Researcher: The target is an ESAT-6-like protein from Bacillota, possibly just one domain of it. Its binding site is a long, largely hydrophobic surface formed mostly by helices.

The target sequence: MAIKFDYNQTMNQAKLLEELAGDMQNQCVSKLNAVYDNVDAAWSGQAAKVYLAYIRGVQDDLGKKAKYLRDTADFLRTAAQKMRAADAAAKQFAQRV

The starting design, a two-helix minibinder: DEESSESPREFFREFRRVLTELLSSILRRLRSLFASSDNPDVSEILEPIIKMFSELKDSNTQKFEDLFQ

Modeller: All structures and effects here come from computation and interface scoring, with no experimental measurement. Mutations are always in the binder, and the residues they contact are the target's. Each mutant is built on and compared with the incumbent, the best design so far.

Researcher: What about Phe15Leu, Leu22Phe and Leu33Glu together?

Modeller: Phe15 sits among the target's Leu32, Val35, Tyr51, Tyr54, Ile55 and Val58. Leu22 meets Gln27, Lys31 and Leu32, while Leu33 meets Gln13, Leu16 and Leu17. The mutant is far inferior by the score. Its placement is too uncertain to read contacts, but altering three hydrophobic anchors at once may be too disruptive.

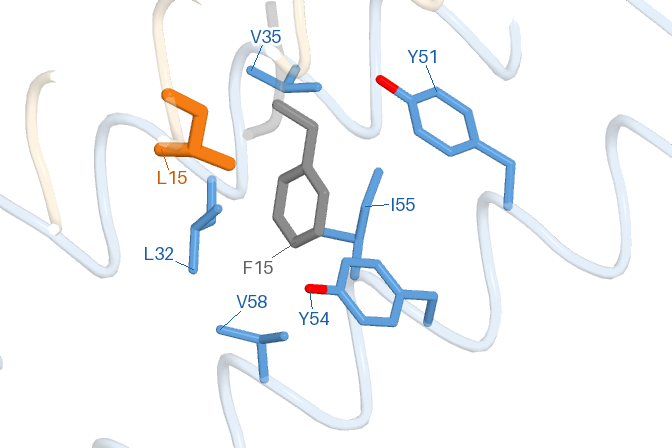
Phe15Leu amid the target's Leu32, Val35, Tyr51, Tyr54, Ile55 and Val58, with the old side chain gray, the new one orange and target residues blue. Each close-up shows one of several predicted models, with close polar atoms joined by dashes; the description keeps to bonds found in a majority of the models.

Researcher: And Phe12Tyr, Leu33Asp and Phe64Tyr?

Modeller: Phe12 lies against Trp43 and Tyr51, Leu33 against Gln13 and the two leucines, and Phe64 against Tyr54. This comes out behind in the prediction. Tyr12 keeps only Tyr51, Asp33 only Leu16, and Tyr64 has no stable partner. The shared loss of packing is a plausible cause.

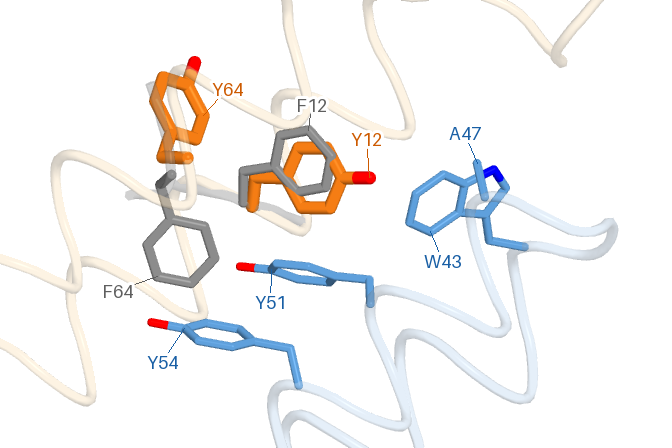
Phe12Tyr and Phe64Tyr with the target's Trp43, Ala47, Tyr51 and Tyr54.

Researcher: How about Phe15Ala, Leu22Asp and Met52Glu?

Modeller: Phe15 and Leu22 both touch Leu32, and Met52, in the binder's second helix, rests on Lys65 and Tyr68. The score rates this inferior. Asp22 and Glu52 form salt bridges with Lys31 and Lys65 respectively, but Ala15 only grazes its pocket. The charge pairs apparently cannot repay the lost hydrophobic burial.

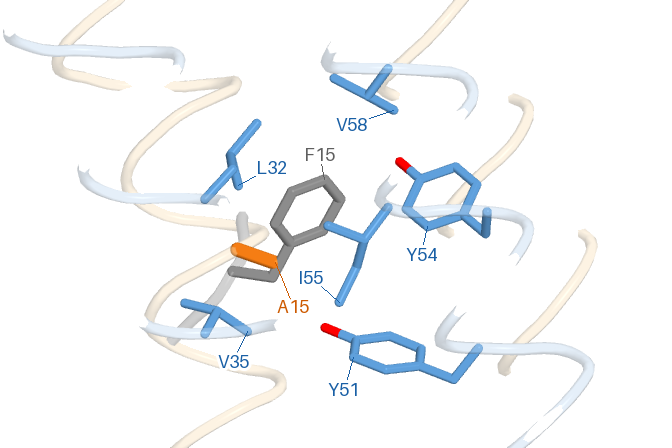
Phe15Ala in the target pocket that includes Leu32, Val35 and Tyr51.

Researcher: What does Phe15Tyr do alone?

Modeller: It adds a hydroxyl to the ring in that pocket, and the mutant comes out behind. Tyr15 retains most partners but loses Val58. The hydroxyl probably fits poorly in such nonpolar surroundings.

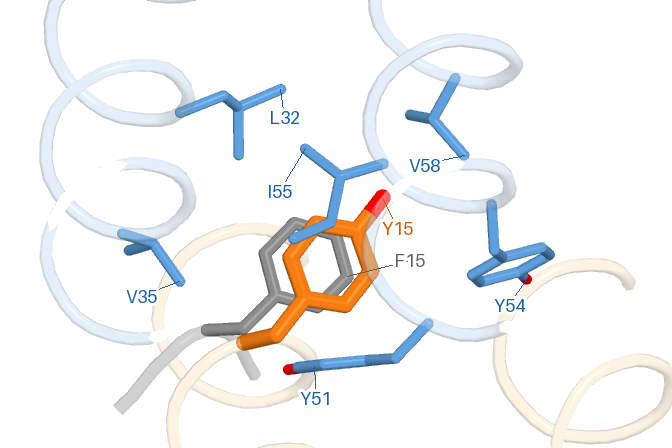
Phe15Tyr near the target's Tyr54, Ile55 and Val58.

Researcher: And Asn39Leu, in the binder's loop?

Modeller: Asn39 leans on the target's Phe5. The mutant is inferior by the score. Leu39 touches Phe5 too, so the contacts offer no explanation.

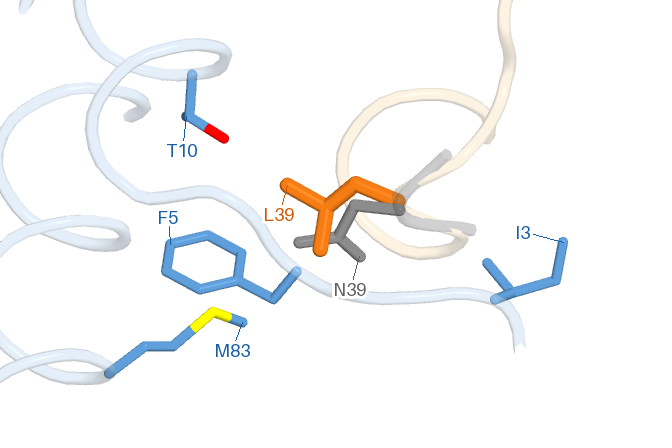
Asn39Leu with the target's Ile3, Phe5, Thr10 and Met83.

Researcher: What of Leu33Lys, Ser37Pro and Phe64Leu?

Modeller: Leu33 covers Gln13, Leu16 and Leu17, Ser37 brushes Gln9 and Gln13, and Phe64 meets Tyr54. The prediction is about level. Lys33 and Pro37 make little contact, but Leu64 adds Tyr51, and the binder's Ser36 and Asn39 find new hydrogen bonds. Gains may offset losses.

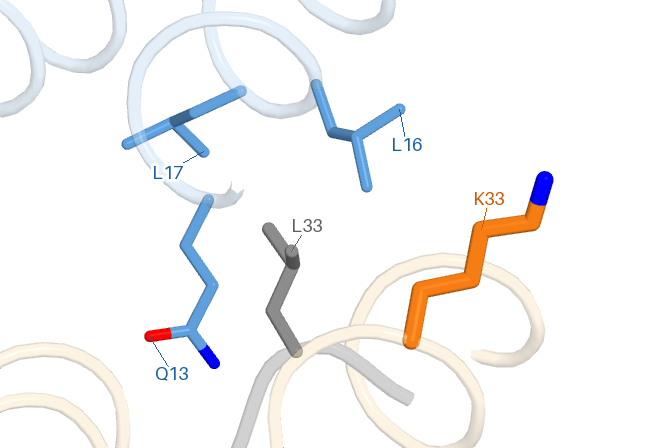
Leu33Lys beside the target's Gln13, Leu16 and Leu17.

Researcher: How does Leu56Tyr fare?

Modeller: Leu56, in the second helix, touches only Lys65. This mutant is far superior by the score and becomes the incumbent. Tyr56 lies against Asp61 and Lys65 and hydrogen-bonds to Asp61. Tyrosine likely suits this charged patch because its ring covers the side-chain carbons while offering a polar tip. The binder's Asn60 and Leu67 also engage Tyr54, and its Val42 reaches Gln13.

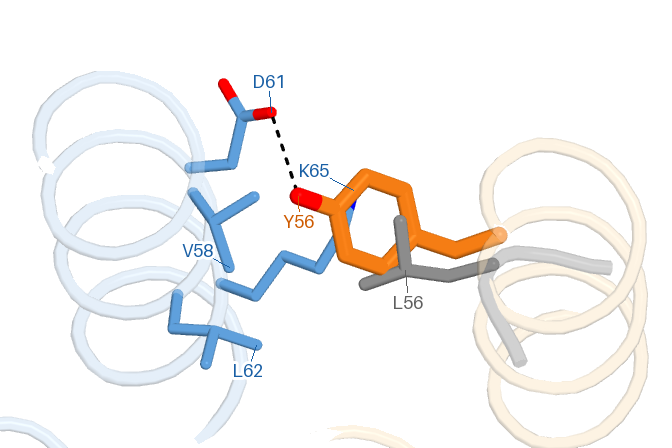
Leu56Tyr with the target's Val58, Asp61, Leu62 and Lys65.

Researcher: With Tyr56 in place, what about Glu14Arg?

Modeller: Glu14, in the first helix, only skims Val35. Reversing its charge leaves the design behind in the prediction. Arg14 merely brushes Val35 and Asn38, while the binder's Phe12, Val42 and Leu67 lose contacts, so the cost may be indirect.

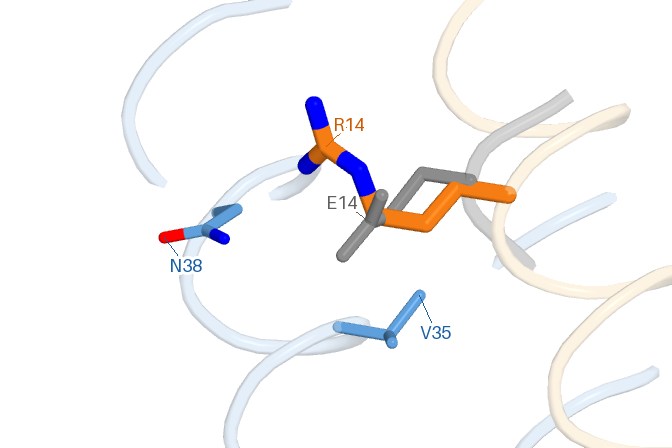
Glu14Arg beside the target's Val35 and Asn38.

Researcher: And Phe15Met, Ser36Thr and Tyr56Trp?

Modeller: Phe15 fills its pocket, Ser36 grazes Gln9, and Tyr56 holds Asp61 and Lys65. The combination is inferior by the score. Trp56 keeps the Asp61 bond and adds Leu62, and Thr36 makes a backbone hydrogen bond with Gln9. Met15, however, loses Leu32, Tyr54 and Val58. Thinner packing there may contribute, but no mutation is isolated.

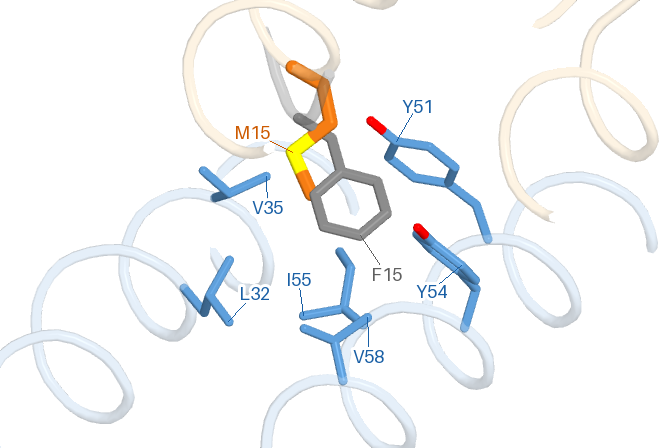
Phe15Met with target residues including Leu32, Tyr54 and Val58.

Researcher: What happens with Phe11Val?

Modeller: Phe11 spans Asn38, Val39, Ala42, Trp43 and Tyr51, with a backbone hydrogen bond to Tyr51. The score is essentially unchanged. Val11 keeps only Val39, suggesting that the large ring is dispensable despite its reach.

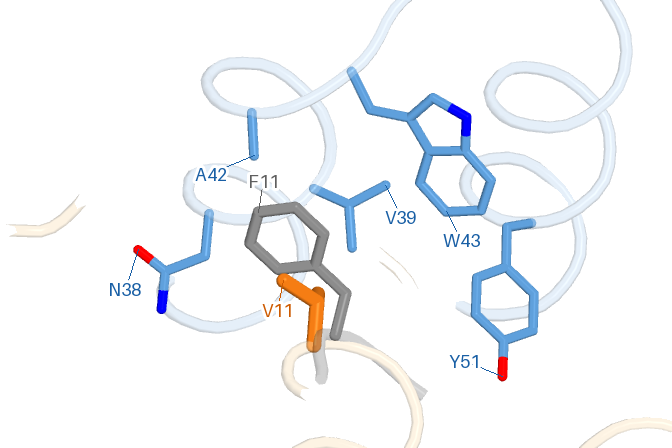
Phe11Val with the target's Asn38, Val39, Ala42, Trp43 and Tyr51.

Researcher: How about Asp38Ala, Asn39Gln and Phe68Leu?

Modeller: In the loop, Asp38 skims Gln9 and Asn39 skims Phe5 and Thr10, while Phe68 has no lasting partner. The mutant roughly ties with the incumbent. Gln39 hydrogen-bonds to Thr10, Gln13 and the backbone of Asp6, and the other two gain nothing. Such bonds may do little more than replace bonds to water.

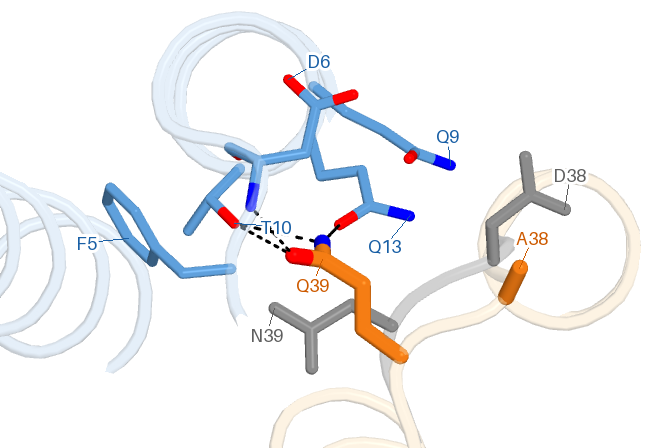
Asn39Gln and Asp38Ala near the target's Phe5, Asp6, Gln9, Thr10 and Gln13.

Researcher: And Leu33Asn alone?

Modeller: Leu33 still covers Gln13, Leu16 and Leu17. The mutant comes out behind. Asn33 makes a backbone hydrogen bond with Gln13 and keeps Leu16, but loses Leu17. Leucine probably suits this nonpolar patch better, though the level Lys33 combination suggests its loss can be offset.

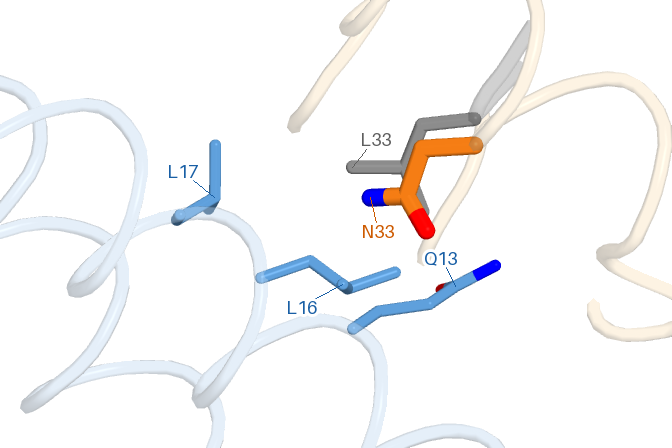
Leu33Asn with the target's Gln13, Leu16 and Leu17.

Researcher: What about Phe12Tyr, Phe15Met and Phe64Ile?

Modeller: Phe12 has a backbone hydrogen bond with Tyr51, Phe15 occupies its pocket, and Phe64 meets Tyr54. The prediction hardly moves. Tyr12 just grazes Tyr51, Met15 holds Tyr51, Tyr54 and Ile55, and Ile64 keeps Tyr54. The binder's Leu19 picks up Leu32, perhaps compensating for the missing ring at position 15.

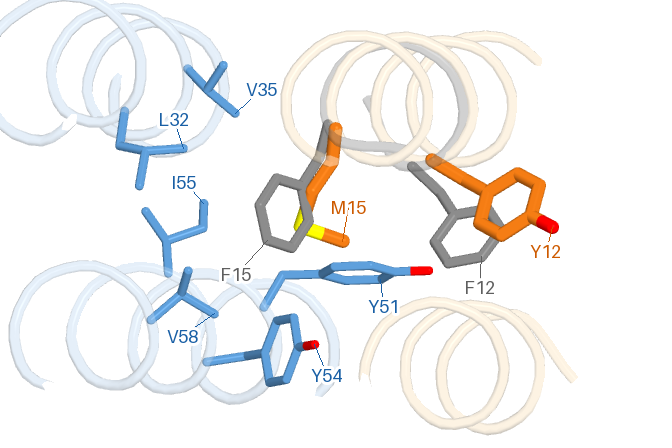
Phe15Met and Phe12Tyr with target residues including Leu32, Tyr51, Tyr54 and Ile55.

Researcher: And Phe15Leu, Asp38Pro and Asn60Gly?

Modeller: Phe15 reaches across from Leu32 to Val58, Asp38 skims Gln9, and Asn60 hydrogen-bonds to Tyr54. By the score, this is inferior. Leu15 loses Leu32 and Val58, Pro38 has no stable partner, and Gly60 bonds to Tyr54 through the backbone. Lost packing could matter, as could glycine loosening the second helix.

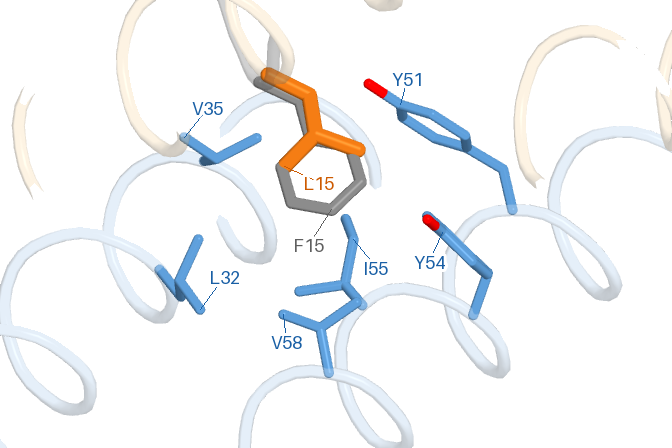
Phe15Leu with target residues including Leu32, Val35 and Val58.

Researcher: What do Phe15Val, Ile45Gln and Asn60Gln do?

Modeller: Besides Phe15 in its pocket, these replace Ile45 against Phe75 and Asn60 bonded to Tyr54. The result is about even. Val15 touches only Val35 and Ile55, but Gln45 adds Thr72, Gln60 keeps the bond, and the binder's Leu46 gains Leu17. These may compensate, although contacts alone don't explain why so small a residue is tolerated at position 15.

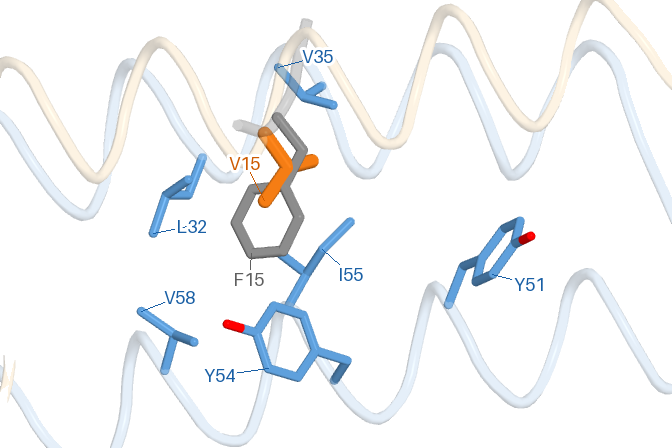
Phe15Val with target residues including Val35 and Ile55.

Researcher: How about Phe11Ile, Asp38Lys and Leu67Phe?

Modeller: Phe11 spreads over the patch around Val39 and Trp43, Asp38 brushes Gln9, and Leu67 meets Tyr54. This comes out ahead in the prediction and becomes the incumbent. Ile11 keeps Val39 and Trp43, Lys38 grazes Ile3 and Gln9, and Phe67 has no lasting contact. The binder's Phe12 gains Tyr54, while its Glu14 settles against Val35 and hydrogen-bonds to Asn38. The first helix may sit better, but no single mutation can take the credit.

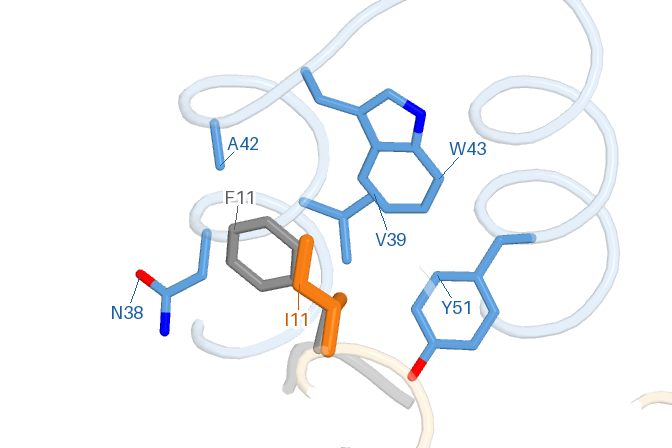
Phe11Ile with target residues including Asn38, Val39 and Trp43.

Researcher: And Leu30Asp, Leu33Met and Phe64Met?

Modeller: Leu30 rests on Leu20, Leu33 covers Gln13, Leu16 and Leu17, and Phe64 now only skims Tyr54. The mutant comes out far behind. Met33 keeps both leucines and Met64 meets Tyr54, but Asp30 hardly reaches Leu20. A carboxylate facing that hydrophobic residue is the likeliest cause, though it is not tested alone.

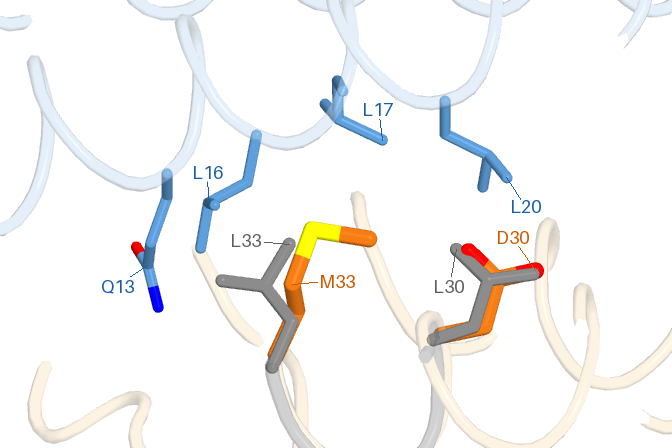
Leu33Met and Leu30Asp with the target's Gln13, Leu16, Leu17 and Leu20.

Researcher: Which design is best overall?

Modeller: The one carrying Leu56Tyr, Phe11Ile, Asp38Lys and Leu67Phe. It is far superior to the start by the score, with a confidently predicted interface.

Its sequence: DEESSESPREIFREFRRVLTELLSSILRRLRSLFASSKNPDVSEILEPIIKMFSEYKDSNTQKFEDFFQ

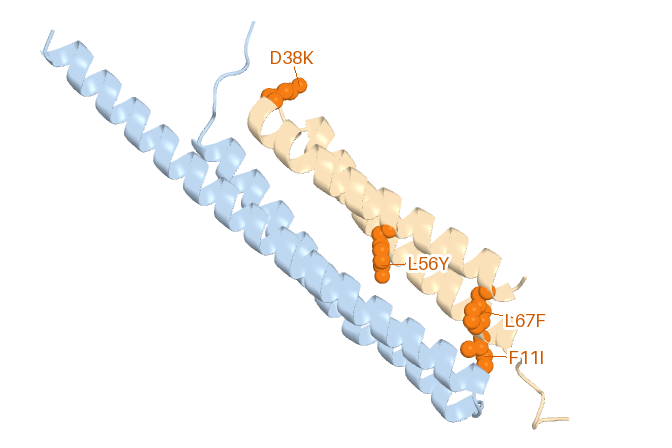
The whole final complex, with the target pale blue, the binder pale orange and side chains that differ from the start as orange spheres.

Researcher: So what does this target want from a binder?

Modeller: The predictions favor a continuous hydrophobic face. On the binder's first helix, Ile11, Phe12, Phe15, Val18, Leu19 and Leu22 cover the region around the target's Leu32, Val35, Trp43 and Tyr54. Ile26, Leu30 and Leu33 follow its Met24, Leu20, Leu17 and Leu16. On the second helix, Ile45, Ile49, Met52 and Phe53 cover the target's stretch from Lys65 to Phe75.

They also favor polar groups with suitable partners. The clearest case is the binder's Tyr56 at Asp61, with Arg29 at Asp23, Glu14 at Asn38 and Asn60 at Tyr54 also present. Position 11 accepts a smaller branched side chain, while phenylalanine is the safest choice at 15, although some combinations tolerate methionine or valine.

The predictions argue against Tyr15, Asn33, Arg14 and Leu39 in the binder and, less directly, against acidic residues at 22, 30 or 33. They give no reason to trade hydrophobic packing for extra salt bridges or loop hydrogen bonds.